# Reshaping a minibinder against an ABM domain-containing protein

The target is an ABM domain-containing protein from Porphyromonadaceae, and the sequence used here may be just one domain of it.

Target sequence: MIRINVALRVKLENKEKLIEVLRELAVKSRQENGCIGYDIFSNMMEPDRLEIIETWANADVLETHRNTEHFIRLVPQMIALSEEKTTDKFTYEVI

The site is a largely helical surface, and an 88-residue minibinder meets it with three strands and a loop.

Starting binder: ELEEELEEFLEELEEELEEFLEDDDSYEYAFFKVSKELFELLKRIFSGERYINFKGKKLVLEFNYQEIPFGDEVTYVVVIKVRVVEDQ

Predicted structure:
């Protein structure tokens, strides 16, 4: 399994637009084969912080995800609306 | 000014390539928000696919340039798809 944590910082004036982009990205990503979870979080303590927590079955499905129309169209929009992005990737097995 | 931004871009790109090699992925996307001046410079220098040797691996960098409007402003995003060409 692969878990991806994406941390975003956004100017508050752009937060609503960023959430709209992320909502579409999440809805379409959840429909992909091998997507176990794709969740958007707002930070309760830092209103300019958002997180995406993704869970993918394996590397092959993650590679397919990165070639989808919605990834290619929406991720650049996410980047444009964000001030900062940090990504952490974890490969693991359920024991 | 532009020279400093270009140097920062190249340093960030190198860091992304190192992370790519550590992750053992078949490909990765790197995204850069840049000034209009750097965006136009990079478009002149880097278009399409570029082959490089990095840390003993042959890589292909595919450069794409996107202008993303929000309200009265335009954000310039350079999108680089990185993949390993071959390793036998």
């Amino acid at each position: 399994m692969i878990r991806i944590n994406v941390a975003l910082r956004v100017k508050l004036e752009n937060k609503e637009k960023l959430i709209e982009v992320l909502r579409e990205l999440a809805v379409k990503s959840r429909q992909e084969n091998g997507c176990i979870g794709y969740d958007i979080f707002s930070n309760m303590m830092e209103p300019d912080r958002l997180e995406i927590i993704e869970t993918w079955a394996n590397a092959d499905v993650l590679e397919t995800h990165r070639n989808t129309e919605h990834f290619i169209r929406l991720v650049p929009q996410m980047i444009a609306l964000s001030e900062e992005k940090t990504t952490d990737k974890f490969t693991y097995e359920v024991i | 000014e532009l020279e400093e931004e270009l140097e920062e871009f190249l340093e960030e790109l190198e860091e992304e390539l190192e992370e790519f090699l550590e992750d053992d992925d078949s490909y990765e996307y790197a995204f850069f928000k840049v000034s209009k001046e750097l965006f136009e410079l990079l478009k002149r220098i880097f278009s399409g696919e570029r082959y490089i040797n990095f840390k003993g691996k042959k890589l292909v960098l595919e450069f794409n340039y996107q202008e993303i409007p929000f309200g009265d402003e335009v954000t310039y995003v350079v999108v680089i798809k990185v993949r390993v060409v071959e390793d036998q």

One end of the site is polar: the target's Glu63, Arg66, Asn67 and Lys89 face the binder's Asp25, Ser26 and Tyr27. The rest is mostly hydrophobic, with the target's Phe71, Val75, Pro76, Ile79, Ala80 and Leu81 covered by binder side chains including Phe31, Ile68 and Phe70. Every structure and outcome here is computed, and nothing about binding has been measured.

## Gln66 to Leu

The substitution of binder Gln66 to Leu is predicted to be tolerated, with no change in rank. Both side chains rest on the target's Pro76. A salt bridge appears elsewhere, from binder Asp23 to target Lys89, but the starting design stays in place.

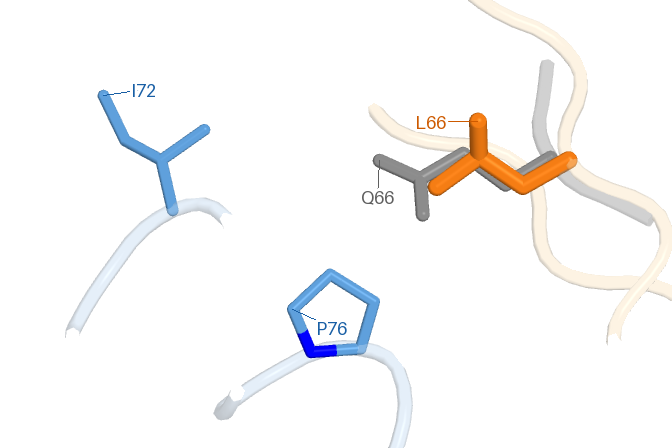
Binder Gln66 to Leu, with the old side chain in gray, the new one in orange, and target Ile72 and Pro76 in blue. Throughout, dashed lines are the polar contacts of just the one model drawn; the text goes by what most predictions agree on, which may be fewer bonds.

## Glu28 to Leu, Tyr29 to Phe and Ile68 to Ala

Changing binder Glu28 to Leu, Tyr29 to Phe and Ile68 to Ala is predicted to be damaging, and the changes are dropped. Glu28 only grazed the target's Arg66, whereas Tyr29 lay against Arg66 and Phe71, and Ile68 covered Pro76, Gln77 and Ala80. The variant cannot be placed reliably on the target, so its contacts are unknown. Lost packing at position 68 is a plausible cause, but this step cannot separate the three.

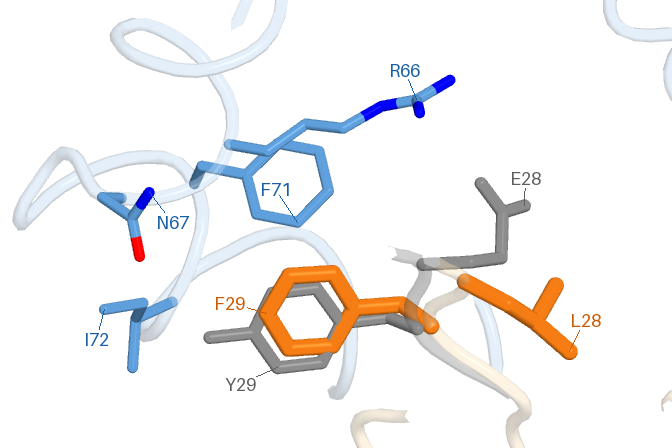
Binder Tyr29 to Phe and Glu28 to Leu, with target Arg66, Asn67, Phe71 and Ile72.

## Ile80 to Val

With binder Ile80 to Val, the design ranks about the same. Neither side chain holds a contact with the target from this fourth-strand position, and isoleucine stays.

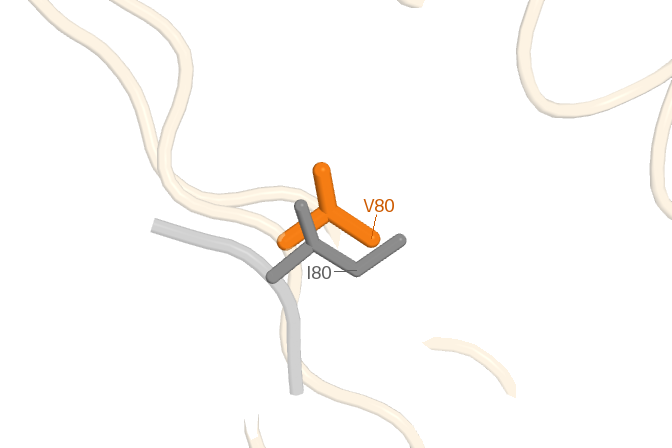
Binder Ile80 to Val, with no target residue close enough to draw.

## Leu41 to Lys

Binder Leu41 to Lys leaves predicted affinity essentially unchanged. The new charge sits in the second helix, clear of the interface, and is not carried forward.

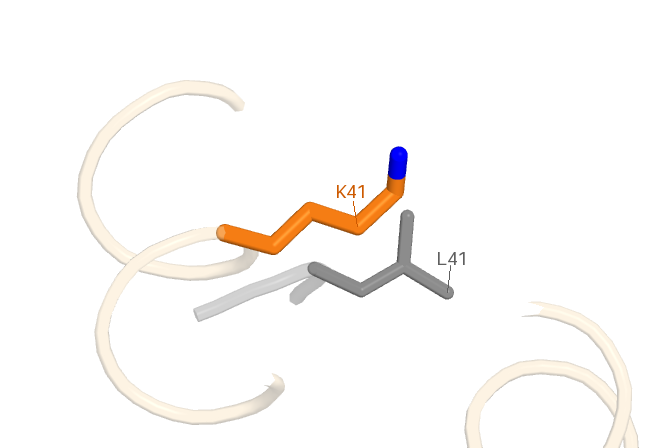
Binder Leu41 to Lys, with no target residue in range.

## Lys57 to Tyr

Binder Lys57 to Tyr is predicted to be neutral and is set aside. This third-strand position has no lasting target contact with either residue, although binder Tyr27 gains a hydrogen bond to the backbone of target Asn67.

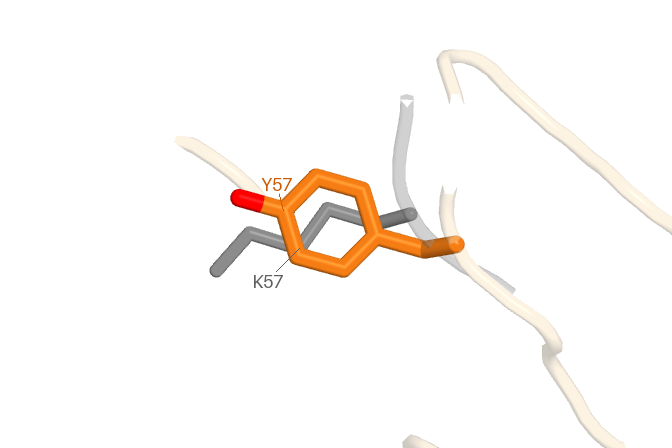
Binder Lys57 to Tyr, too far from the target for any of its residues to appear.

## Tyr29 to His, Phe31 to Leu and Phe70 to Tyr

Together, binder Tyr29 to His, Phe31 to Leu and Phe70 to Tyr rank level with the start. His29 keeps the target's Arg66, and Leu31 keeps Val75, Pro76 and Ile79, but both smaller side chains lose Phe71. Tyr70 stays on Leu81 and trades packing against Ala80 for a hydrogen bond to Gln77. Binder Tyr27 also loses its bond to the target's Glu63 backbone. Gains and losses may cancel, and none of the three is kept.

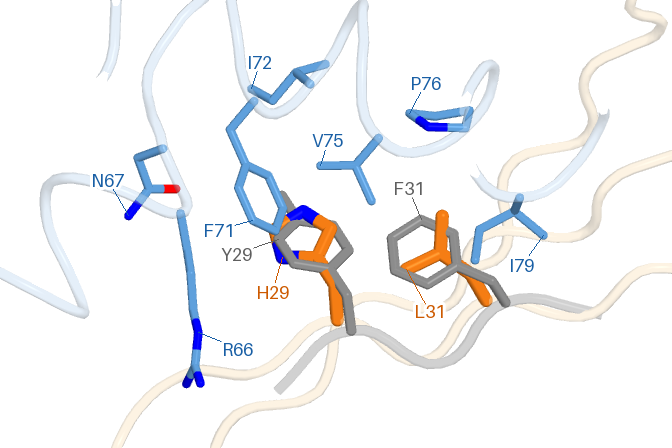
Binder Phe31 to Leu and Tyr29 to His, with target residues including Arg66, Phe71, Val75, Pro76 and Ile79.

## Glu1 to His, Tyr27 to Thr and Phe70 to Val

Predicted binding is stronger with binder Glu1 to His, Tyr27 to Thr and Phe70 to Val, making this the best design so far. Position 1 has no stable target contact before or after. Tyr27 spread across the target's Glu63, Arg66 and Asn67, with hydrogen bonds to Asn67 and the Glu63 backbone. The compact Thr27 packs against Glu63, hydrogen-bonds to it, and uses its own backbone to bond to Arg66.

Val70 retains the phenylalanine's contacts with target Ala80 and Leu81, while binder Val79 now reaches target Pro76. Smaller side chains may let the sheet sit closer, but the credit belongs to the set.

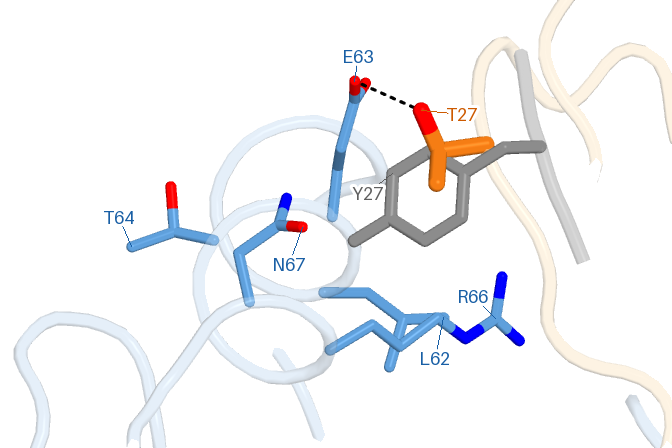
Binder Tyr27 to Thr, with target Leu62, Glu63, Thr64, Arg66 and Asn67.

## Asp25 to Leu

Binder Asp25 to Leu ranks better and is carried forward. The aspartate formed salt bridges with the target's Arg66 and Lys89, and the leucine instead lies against Glu63. The surrounding contacts rearrange: binder Asp23 takes over the bridge to Lys89, Thr27 gives up its previous contacts with Glu63 and Arg66, and the backbones of binder Ser26 and Thr27 both bond to Glu63.

Exposed salt bridges are often worth little, since water competes for both partners. Removing a negative charge may also make it easier for this acidic loop to settle around the target's glutamate.

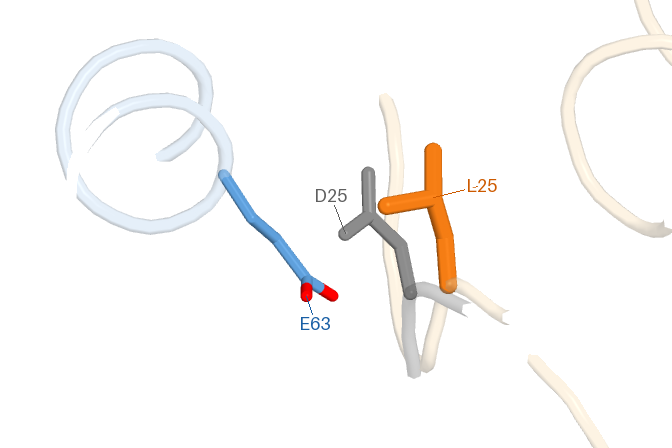
Binder Asp25 to Leu beside target Glu63, with the old binder laid onto the new pose.

## Glu73 to Gly

Binder Glu73 to Gly is predicted to be advantageous and joins the best design so far. Neither residue makes a steady target contact from this fourth-strand position, so the contacts do not explain the gain. An effect on the binder's own shape or charge is possible.

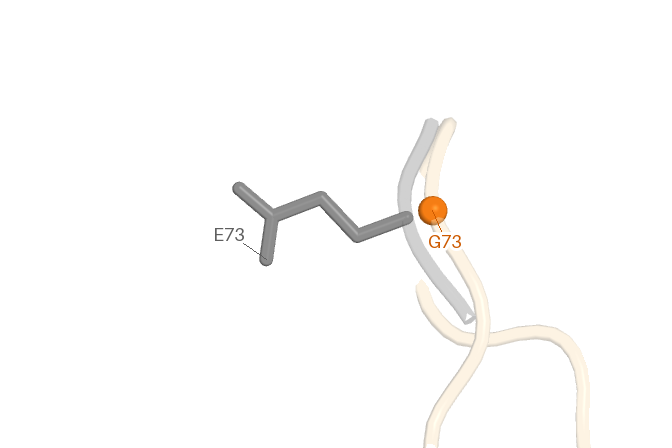
Binder Glu73 to Gly, with no target residue near enough to show.

## Ser26 to Lys

Predicted affinity is lower with binder Ser26 to Lys, so serine stays. Both residues bond to the target's Glu63 through their backbone, and the lysine forms no salt bridge despite the opposite charge nearby. The unchanged contact leaves the loss unexplained, though a small side chain may suit this loop better.

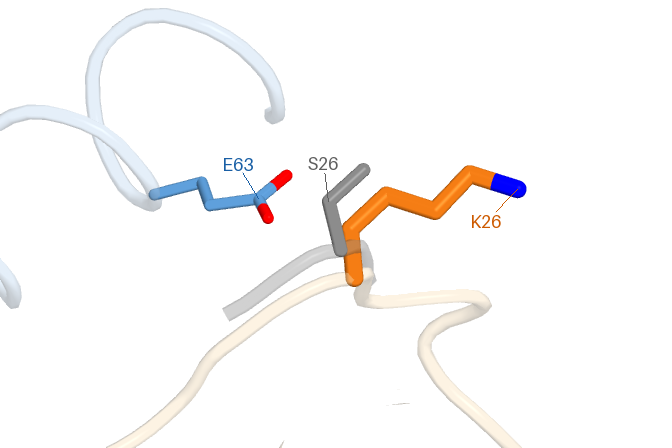
Binder Ser26 to Lys beside target Glu63.

## Gln66 to Leu in the current design

Binder Gln66 to Leu, applied to the best design so far, is predicted to strengthen binding and is kept. Leucine sits on the target's Pro76 as glutamine did, while binder Val77 loses its contact with that proline. A nonpolar side chain is a natural partner for the proline ring. Yet the same substitution was neutral in the starting design, so its value seems to depend on how the intervening changes have seated the binder.

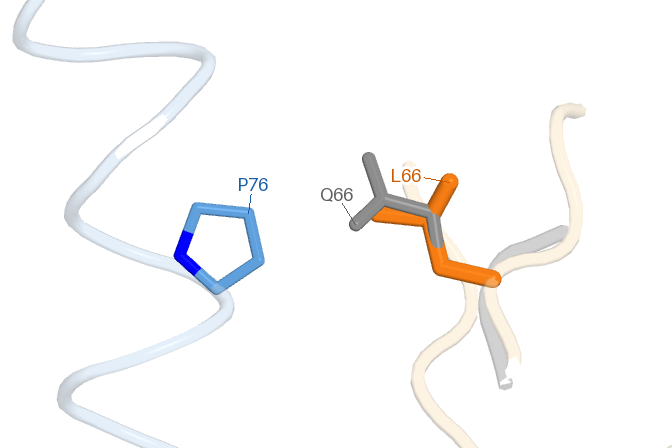
Binder Gln66 to Leu beside target Pro76.

## Arg83 to Ile

The design ranks worse with binder Arg83 to Ile, and arginine is retained. This fourth-strand position has no persistent target contact in either form. Elsewhere, binder Thr27 stops packing against target Asn67, and binder Ser26 gains a hydrogen bond to target Glu63. The effect is presumably indirect, perhaps through the binder's sheet.

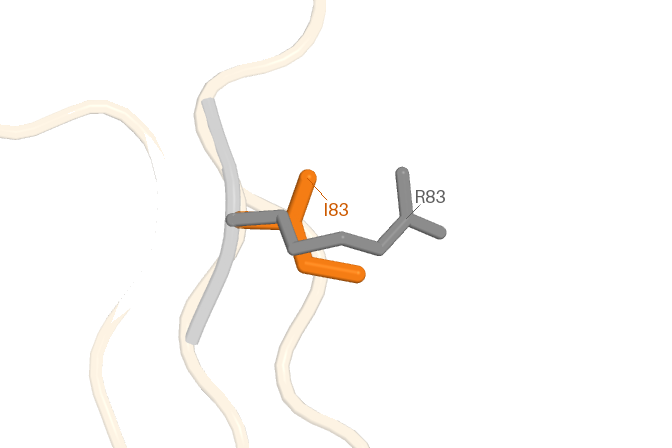
Binder Arg83 to Ile, with no target residue within drawing distance.

## Thr75 to Ala

Binder Thr75 to Ala is predicted to be tolerated, without a gain that would carry it forward. Alanine still touches the target's Ala80, suggesting that the hydroxyl is dispensable. Binder Lys33 shifts a hydrogen bond from the backbone of target Ile79 to that of Ala80, and binder Val77 regains target Pro76.

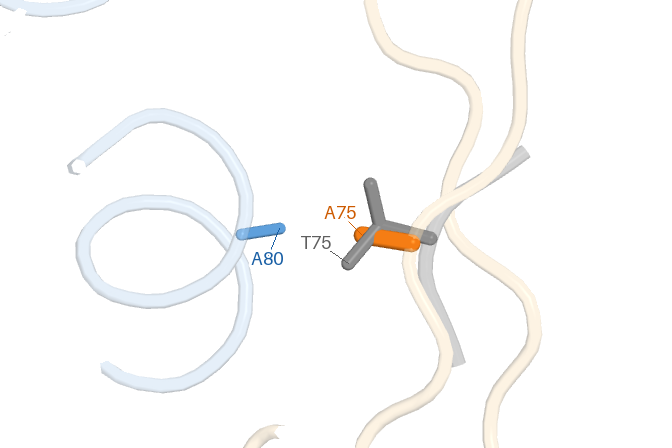
Binder Thr75 to Ala beside target Ala80.

## Gly73 to Ser

Binder Gly73 to Ser makes no appreciable difference to the ranking, and glycine remains. Serine likewise has no steady target contact. The earlier gain here therefore probably reflects losing the glutamate's charge or bulk more than any special property of glycine.

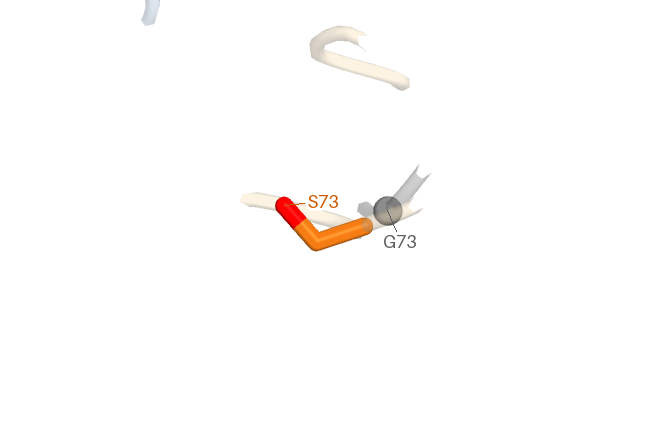
Binder Gly73 to Ser, with no target residue close enough to include.

## Leu42 to Val

Predicted binding holds steady with binder Leu42 to Val, which is not adopted. Like its neighbor at 41, this helical position stays off the interface with either side chain.

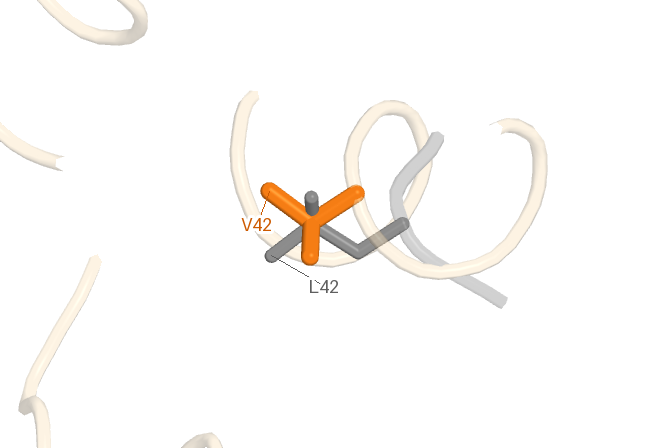
Binder Leu42 to Val, with no target residue near enough to draw.

## Thr75 to Arg

Binder Thr75 to Arg ranks about the same, so threonine stays. Arginine keeps the contact with the target's Ala80 but makes no salt bridge to nearby Glu83, and binder Val77 again picks up target Pro76. With alanine, threonine and arginine performing alike, this position appears permissive.

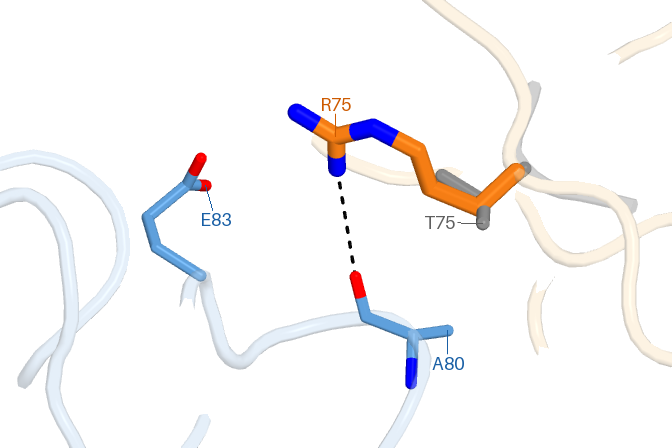
Binder Thr75 to Arg, with target Ala80 and Glu83.

## Leu25 to Lys

Binder Leu25 to Lys is predicted to weaken binding and is discarded. Lysine still lies against the target's Glu63, and binder Ser26 adds a hydrogen bond to that glutamate, but the new positive charge comes close to target Arg66. Since leucine outranks both aspartate and lysine, an uncharged side chain seems to fit best where the target presents both charges.

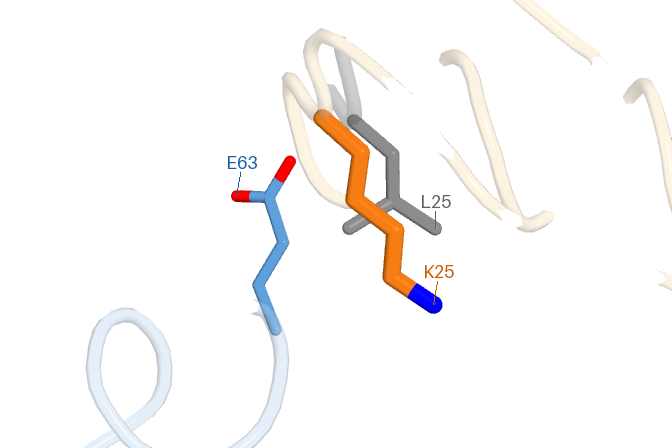
Binder Leu25 to Lys beside target Glu63.

## Lys33 to Thr

With binder Lys33 to Thr, predicted binding is weaker, and lysine is kept. From the first strand, its long chain runs along the target's Ile79 and hydrogen-bonds to the backbone of Ile79 and Ser82. Threonine hardly reaches Ile79 and makes neither bond, which probably accounts for the loss.

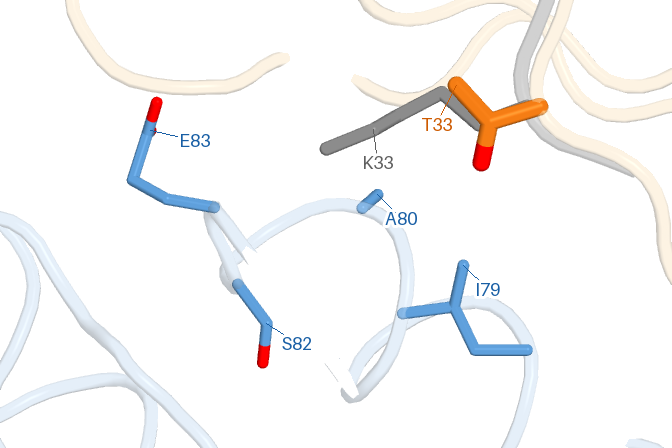
Binder Lys33 to Thr, with target Ile79, Ala80, Ser82 and Glu83.

## What the target wants from a binder

The best design overall carries Glu1 to His, Asp25 to Leu, Tyr27 to Thr, Gln66 to Leu, Phe70 to Val and Glu73 to Gly. It ranks far better than the start, and its interface is predicted with confidence.

Final binder: HLEEELEEFLEELEEELEEFLEDDLSTEYAFFKVSKELFELLKRIFSGERYINFKGKKLVLEFNYLEIPVGDGVTYVVVIKVRVVEDQ

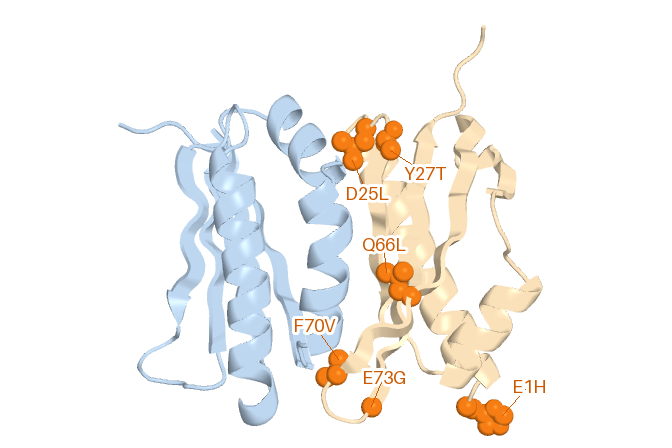
The final complex, with the target in pale blue, the binder in pale orange and the side chains that differ from the start as orange spheres.

At the polar end, the predictions favor an uncharged leucine at binder position 25 against the target's Glu63, followed by small residues, Ser26 and Thr27, whose backbones bond to that glutamate. Thr27 also contacts target Asn67, although it was only tested as part of a set.

Along the helical surface, they favor mostly nonpolar cover. Binder Tyr29 lies on target Asn67 and Ile72, and binder Phe31 spans target Phe71, Val75, Pro76 and Ile79, though smaller residues at both were tolerated in one combination. The binder's Leu66, Ile68 and Val70 cover the target's Pro76, Ala80 and Leu81. Binder position 33 appears to need lysine's reach and hydrogen bonding to engage the target backbone at Ile79 and Ser82, while position 75 accepts quite different side chains.

The predictions argue against either charge at binder position 25, lysine at 26, shortening Lys33, and the combination of Leu28, Phe29 and Ala68. Away from the interface, they favor glycine or serine over glutamate at 73 and arginine over isoleucine at 83, so even positions that do not touch the target need checking.